# Side-chain replacements in a minibinder against a Marseilleviridae MORN repeat protein

The target is a MORN repeat-containing protein from Marseilleviridae.

Target sequence: MQKYLGTKEKFIFLSCIDTKDYEEEKARMAQQKHETFPEGKRVYFVLPNGDFHGKVSCFWLDGTKSSECIFVDGKKHGLEKTWDNRGQLLSETNWRRGKKHGQEIFWRDSRIKSFGHWKDGKKHGEHVHIFFELAIQKIFYDEGKVLKEIIL

Starting binder sequence: MKELSPEEQDELLDSIEKILRNSPKEAVEDFKKDASADFSKFEKQGNSFLAEFKKRELEVIDRVLEEK

The predicted pose of the binder on its target:
């Protein structure tokens, strides 16, 4: 015979756990999964409800990493990195609750190509683009609106 | 483009410094190679404005490399 005696205890337990402890318990519930594609593979974690929660890593066919990102409750949160198939860093993007927030840097062939700042999915602060052979464009934004541009 | 004010030049160099400080050392070293080539090119062409800007840029690059 099983009695549903745990309902009050689960409810009281959840109400006594601060947000940090709750997030740690949720992370323990996530299951690791693997997917294989013609161009590579992905290793990720999902909650019982199907949402990504934890590190998602993608790999090229030769097993070197192609991308890495953190998800919290199905949304990107934290640093995302990507690499080309020679192991060279292509980008770093910061996310907060599924929106770009913080610095974003792009490279091509190990050369710096652009740098920008984001606030809740909108460009904010300086965005700098470096073009081959001398041209540099700097744009200042206030939450998506262009304030100023400098071109060299 | 040759009409950038000293203040605009300073702002651009400050931005370059920030991106370099947030980049891997090898990317900064590659940036230095490009800037050095540009400096030599502008000197040979007689473009003193752009040559002087690249000289200042190289000073920024070297300062960043010392800290990495």
């Amino acid at each position: 015979m099983q009695k549903y005696l745990g309902t009050k205890e689960k409810f009281i337990f959840l109400s006594c756990i601060d947000t940090k402890d709750y997030e740690e318990e949720k992370a323990r519930m996530a299951q690791q999964k693997h997917e294989t594609f013609p161009e590579g593979k992905r290793v990720y974690f999902v909650l019982p409800n199907g949402d990504f929660h934890g590190k998602v890593s993608c790999f090229w066919l030769d097993g070197t990493k192609s991308s890495e990102c953190i998800f919290v409750d199905g949304k990107k949160h934290g640093l995302e990195k990507t690499w080309d198939n020679r192991g060279q860093l292509l980008s770093e993007t910061n996310w907060r609750r599924g929106k770009k927030h913080g610095q974003e840097i792009f490279w091509r062939d190990s050369r710096i190509k652009s740098f920008g700042h984001w606030k809740d999915g909108k460009k904010h602060g300086e965005h700098v683009h470096i073009f081959f052979e001398l041209a540099i464009q700097k744009i200042f934004y206030d939450e998506g609106k262009v304030l100023k541009e400098i071109i060299l | 483009m040759k009409e950038l004010s000293p203040e605009e030049q300073d702002e651009l160099l400050d931005s370059i410094e920030k991106i370099l400080r947030n980049s891997p050392k090898e990317a900064v070293e590659d940036f230095k190679k490009d800037a050095s080539a540009d400096f030599s090119k502008f000197e040979k062409q007689g473009n003193s404005f752009l040559a002087e800007f690249k000289k200042r840029e190289l000073e920024v690059i070297d300062r960043v490399l010392e800290e990495k």

All structures and binding effects described here come from computation, not from experiment.

## 1. D30N

The first candidate replaces D30, an aspartate on the binder's second helix that only grazes the target's S110 and R111, with asparagine. Predicted binding is much stronger, and this becomes the working design.

N30 hydrogen-bonds to the backbone of S110 and rests against R111. The likely reason is that an amide can donate a hydrogen bond, which a carboxylate of nearly the same shape cannot. Nearby, the binder's N22 now meets the target's I105, and the binder's S23 both touches and hydrogen-bonds to the target's W107.

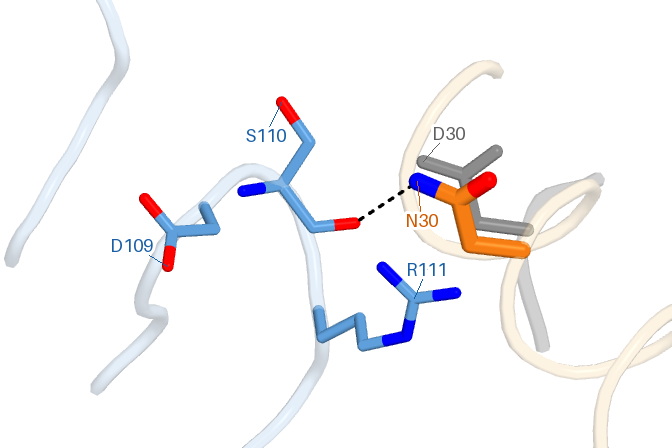
D30N, with the old side chain in gray, the new one in orange and target residues D109, S110 and R111 in blue. Each close-up shows one of several predicted models, with close polar atoms joined by dashes; the discussion ignores those that don't recur across predictions.

## 2. K68M

K68, the binder's C-terminal residue, has no lasting contact with the target. Replacing it with methionine leaves predicted binding about the same, so the lysine stays. The methionine finds no partner either, and this end of the chain probably lies too far from the interface for its charge to matter.

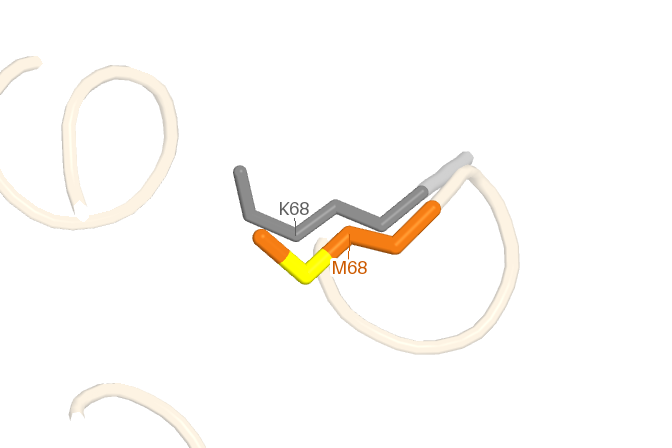
K68M, with no target residue near enough to be shown.

## 3. E26Q

On helix 2, the binder's E26 lies against the target's S110, and this candidate makes it a glutamine. There is no real change in predicted binding, and the replacement is not kept.

Q26 only brushes S110, and the binder's N22 loses its contact with the target's I105. Neither those contacts nor the negative charge appears to contribute much.

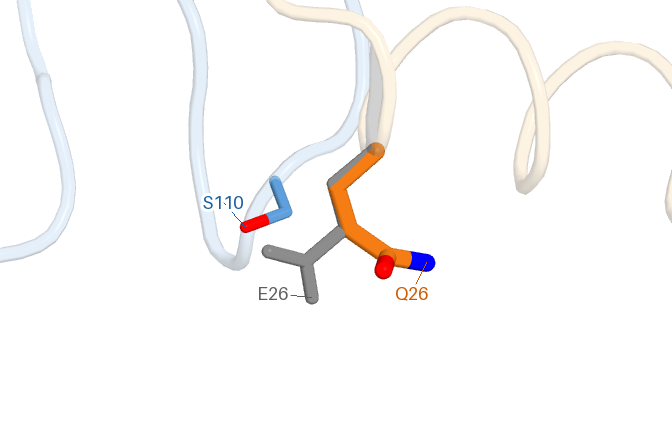
E26Q beside the target's S110.

## 4. K54F

Here phenylalanine replaces K54, a lysine on the binder's third helix that makes no persistent contact with the target. Predicted binding is weaker, and the working design is unchanged.

The ring makes only glancing contact with the target's L152. In this candidate, then, a large hydrophobic group gains little in exchange for the lost charge, though the contacts do not really explain the decline.

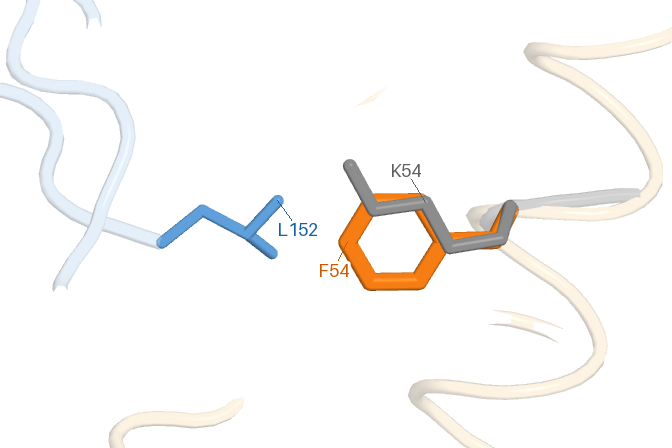
K54F and the target's L152.

## 5. I19T

I19, on the binder's first helix, sits against a hydrophobic patch formed by I112, F115 and V128 on the target's strands. With threonine in its place, predicted binding is much weaker, so isoleucine stays.

The candidate cannot be placed reliably on the target, which leaves no new contacts to interpret. Threonine keeps the beta branch but is smaller and carries a hydroxyl. It presumably covers the patch poorly and puts a polar group where there is little to hydrogen-bond with.

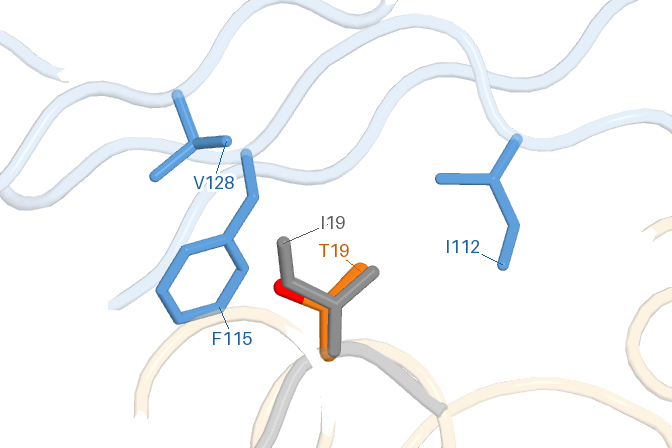
I19T, laid onto the working design's pose, with the target's I112, F115 and V128.

## 6. E11Q

The binder's E11, on helix 1, forms a salt bridge with the target's K148, leans on its I150 and has a backbone hydrogen bond with its K138. Changing it to glutamine gives weaker predicted binding, and the candidate is set aside.

Q11 retains the backbone hydrogen bond but loses both K148 and I150. Since the two side chains are almost the same size, the charge is probably what counts, pairing with the lysine and perhaps holding the side chain over I150.

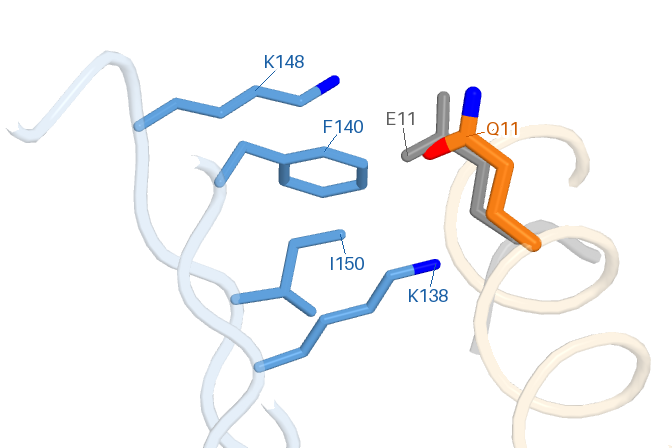
E11Q with the target's K138, F140, K148 and I150.

## 7. E57V

Valine takes the place of E57, a glutamate on the binder's helix 3 that just reaches the target's I136. Predicted binding holds level, and the working design keeps E57.

The shorter valine has no consistent contact with the target. Elsewhere, the target's E133 picks up a contact with the binder's D38 and a salt bridge with the binder's K41, without any evident net benefit.

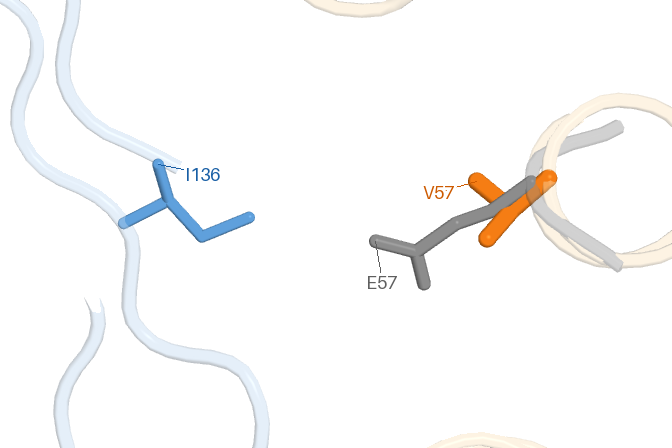
E57V and the target's I136.

## 8. D38Q

In the working design, D38 on helix 2 has no stable partner on the target. Glutamine at this position makes predicted binding stronger, and D38Q is carried forward alongside D30N.

Q38 lies against the target's L134, while the binder's D34 comes up against the target's E133 despite their like charges. A neutral amide may suit this spot because it can reach the leucine without bringing a charge to the edge of a hydrophobic surface.

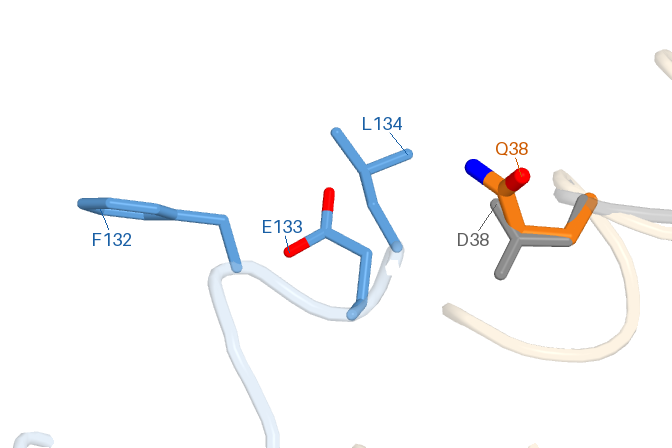
D38Q with the target's F132, E133 and L134.

## 9. D10N

D10 is on the binder's helix 1 but does not engage the target. Its replacement by asparagine makes no appreciable difference to predicted binding and is not adopted.

N10 is just as uninvolved. The close approach of like charges between the binder's D34 and the target's E133 disappears, which suggests that it costs little.

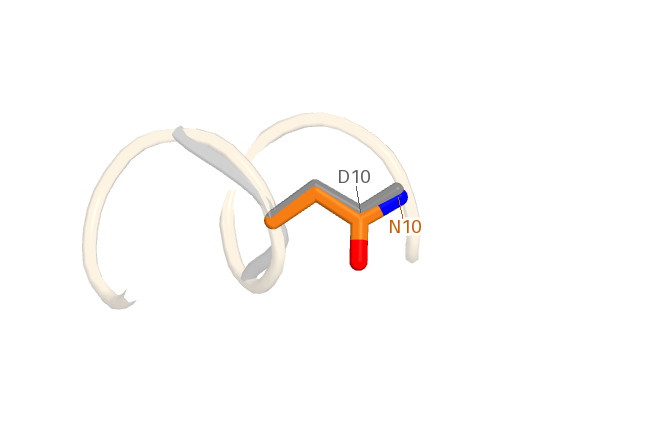
D10N, with no target residue within drawing range.

## 10. D34R

This candidate reverses the charge of the binder's D34, which sits on helix 2, forms a salt bridge with the target's R111 and touches its E133. Predicted binding turns out much weaker, and the aspartate is retained.

R34 puts a positive charge next to R111 and does not pair with E133. An attraction has become a repulsion, the most likely cause of so large a loss. Of the two charged target neighbours, R111 seems to dictate what belongs here.

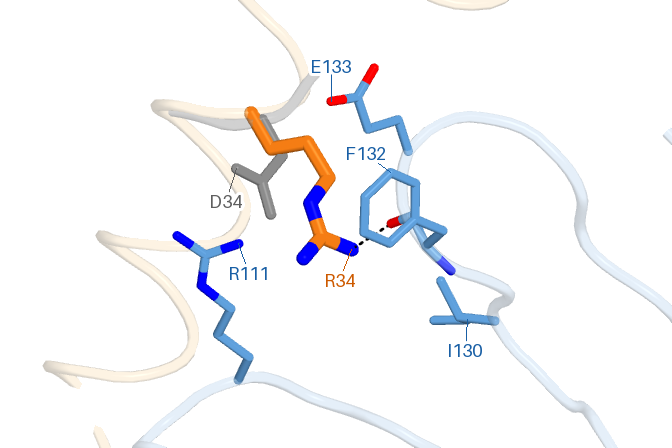
D34R with the target's R111, I130, F132 and E133.

## 11. D10N+E26Q+N47D

These replacements fall on the binder's helix 1, helix 2 and the loop before helix 3. Of the old residues only E26 engages the target, lying against S110 and, in the current working design, hydrogen-bonding to it. Predicted binding is essentially unchanged, and none of the three is kept.

Q26 loses the hydrogen bond and merely skims S110, while N10 and D47 stay clear of the target. Moving charges around away from the interface appears to achieve little here.

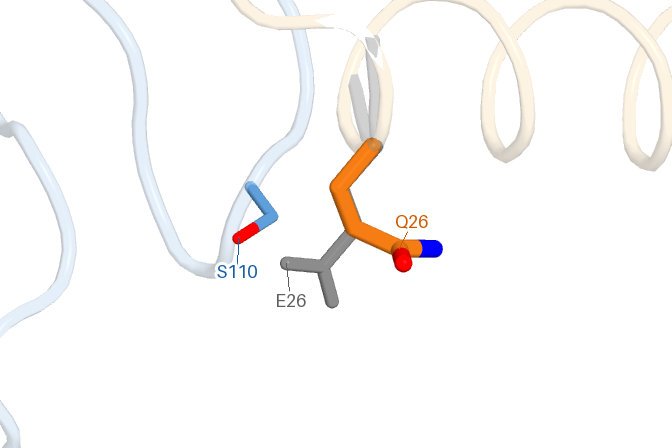
The E26Q replacement from this combination, with the target's S110.

## 12. E26Q

E26Q now comes alone, in a design that carries Q38 and whose E26 both touches and hydrogen-bonds to the target's S110. The candidate is neither stronger nor weaker in predicted binding, so the working design stands.

Glutamine stays against S110 without the hydrogen bond. That bond seems dispensable, perhaps because water serves the serine about as well.

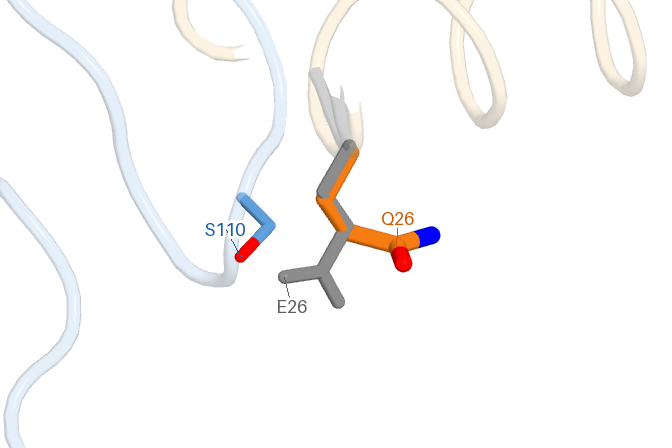
E26Q as a single replacement, next to the target's S110.

## 13. R56K

The binder's R56, on helix 3, has no regular contact with the target and is exchanged for lysine. Predicted binding stays where it was, and the arginine remains. K56 preserves the positive charge and also stays off the target, so the interface presumably sees no difference.

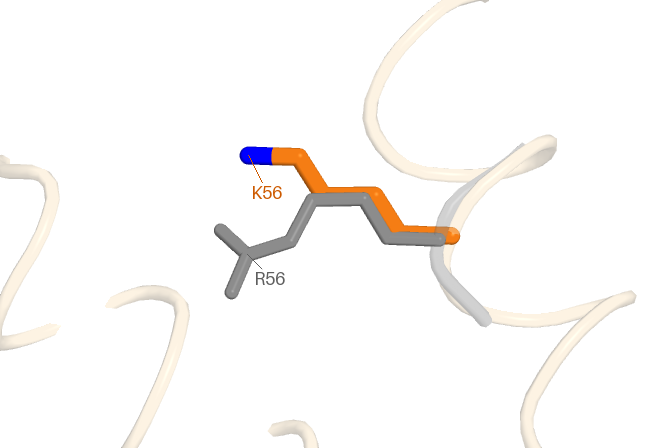
R56K, with no target residue close enough to appear.

## 14. M1S+E26Q+K54F

This candidate alters the binder's N-terminal M1, E26 on helix 2 and K54 on helix 3. E26 touches and hydrogen-bonds to the target's S110, and the other two have no settled contact. Together the replacements give stronger predicted binding, and all three enter the working design.

S1 stays free, Q26 rests on S110, and F54 now lies against the target's L134. The binder's F31 and D34 also gather on L134, giving up the target's I130 and E133 respectively, and the binder's I16 meets the target's I136.

Better burial of L134 is a plausible explanation, but no single replacement can take the credit. K54F alone weakened predicted binding in an earlier design, where the ring only grazed the target's L152, so its effect may depend on its surroundings.

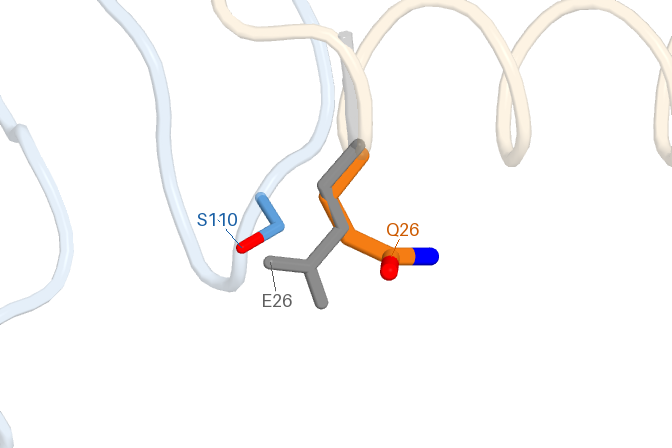
E26Q, one of this candidate's three replacements, with the target's S110.

## 15. S1M+S15T+F54K

Two reversions are combined with a threonine at position 15 of the binder's helix 1. Beforehand, S1 is free, S15 hydrogen-bonds to the target's E126 and K138, and F54 rests on the target's L134. The result is weaker predicted binding, and the candidate is dropped.

T15 keeps the hydrogen bonds and presses against both partners, while M1 and K54 have no firm contact. The binder's E11, I16 and N22 lose the target's I150, I136 and I105 respectively, and its D34 returns to the target's E133. Losing the ring on L134 may be responsible, but so may threonine's extra methyl group, and the effects cannot be separated.

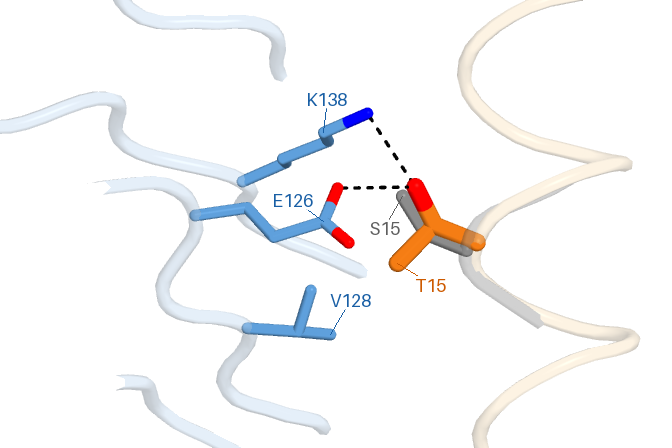
S15T from this combination, with the target's E126, V128 and K138.

## 16. F31Q

F31, on the binder's helix 2, lies against the target's I112 and L134, and here becomes glutamine. Predicted binding hardly moves, and the working design keeps F31.

Q31 only skims the target's I112, I130 and L134. The binder's Q38 and F49 gain contacts with the target's L134 and L152 respectively, which may compensate. Meanwhile the binder's K33 nears the like-charged target residue R111, and its N22 leaves the target's I105. The ring seems less important than its hydrophobic contacts would suggest.

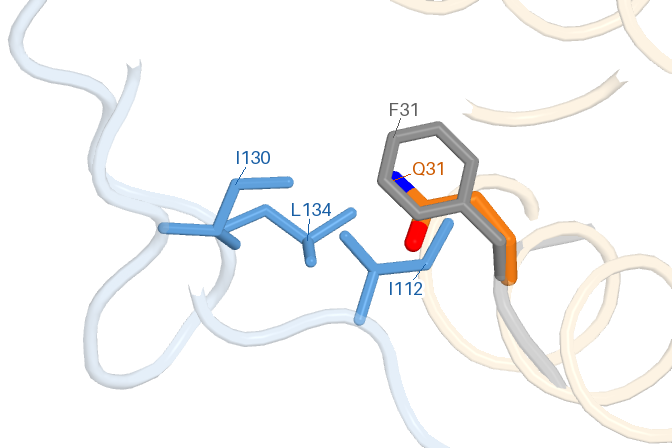
F31Q with the target's I112, I130 and L134.

## 17. F31H

Histidine offers a smaller, more polar ring in place of the same F31, which spans the target's I112 and L134. Predicted binding is again comparable, and the replacement is not taken up.

H31 holds on to L134 alone. The binder's L50 gains the target's L152, and its N22 loses the target's I105. With both glutamine and histidine tolerated, position 31 does not appear to need a large hydrophobic side chain.

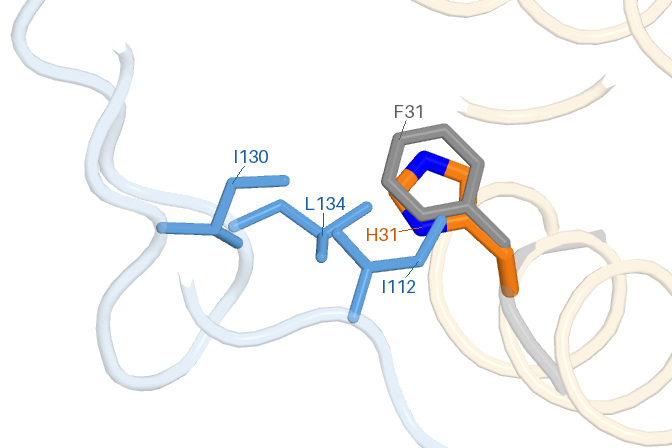
F31H with the target's I112, I130 and L134.

## 18. A35S

The binder's A35, on helix 2, is in marginal contact with the target's L134. Serine there has no clear effect on predicted binding, so alanine stays.

S35 touches L134 just as lightly, and the binder's L50 comes against the target's L152. The added hydroxyl is probably too peripheral to help or hinder.

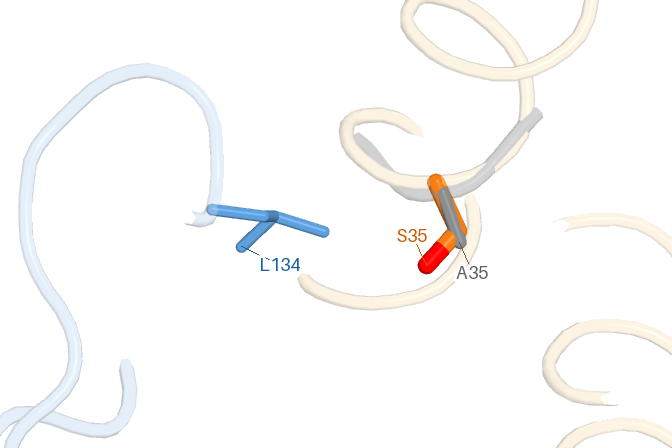
A35S beside the target's L134.

## 19. Q38R

Q38, on the binder's helix 2, now rests against the target's E133, and this candidate replaces it with arginine. Predicted binding comes out weaker, so glutamine is kept.

R38 forms a salt bridge with E133 and lies against both it and the target's L134. The binder's F31 regains the target's I130, while its Q26 loses the target's S110. These mostly favorable-looking contacts do not explain the outcome. Possibly the cost of ordering and desolvating a long, charged side chain exceeds what the salt bridge returns.

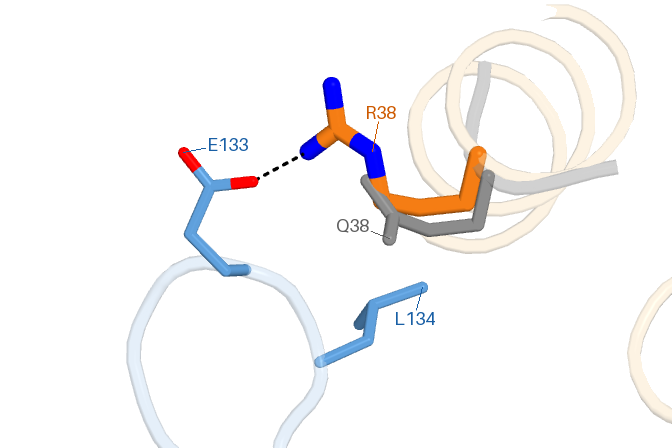
Q38R with the target's E133 and L134.

## The final design

The best design overall is candidate 14, which differs from the start by M1S+E26Q+D30N+D38Q+K54F. Its predicted binding is much stronger than that of the starting binder, and its interface is modelled with confidence.

Final binder sequence: SKELSPEEQDELLDSIEKILRNSPKQAVENFKKDASAQFSKFEKQGNSFLAEFFKRELEVIDRVLEEK

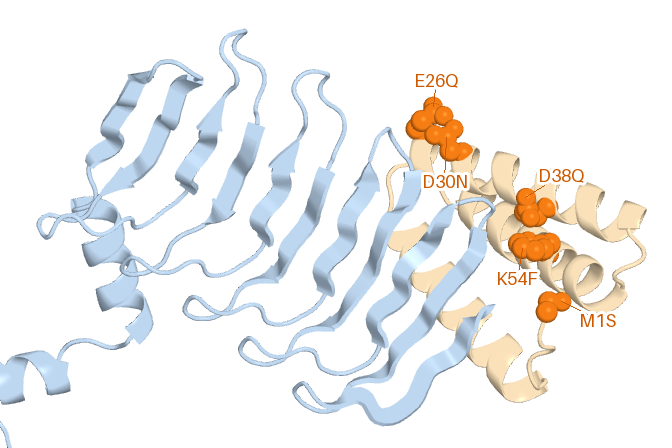
The whole final complex, with the target in pale blue, the binder in pale orange and the side chains that differ from the start as orange spheres.

## What this target wants from a binder

On the binder's helix 1, the predictions favor a hydrophobic side chain at 19, covering the target's I112, F115 and V128, and an acid at 11, facing its K148. The binder's S15 and K18 make polar contacts with the target's E126, and its L4, L12 and F53 cover the target's L152, though none of these is tested alone.

On helix 2, they favor asparagine at 30 for the backbone of the target's S110, aspartate at 34 for its R111, and neutral glutamine at 38 near its E133 and L134. Phenylalanine at binder position 54 is favored only as part of a combination in which it reaches L134. Binder positions 26, 31 and 35 tolerate the replacements tried, and those at 10, 47, 56, 57 and 68 make little difference.

The predictions argue against a small polar residue at binder position 19, neutralizing the acid at 11, and arginine at either 34 or 38, even where it adds a salt bridge.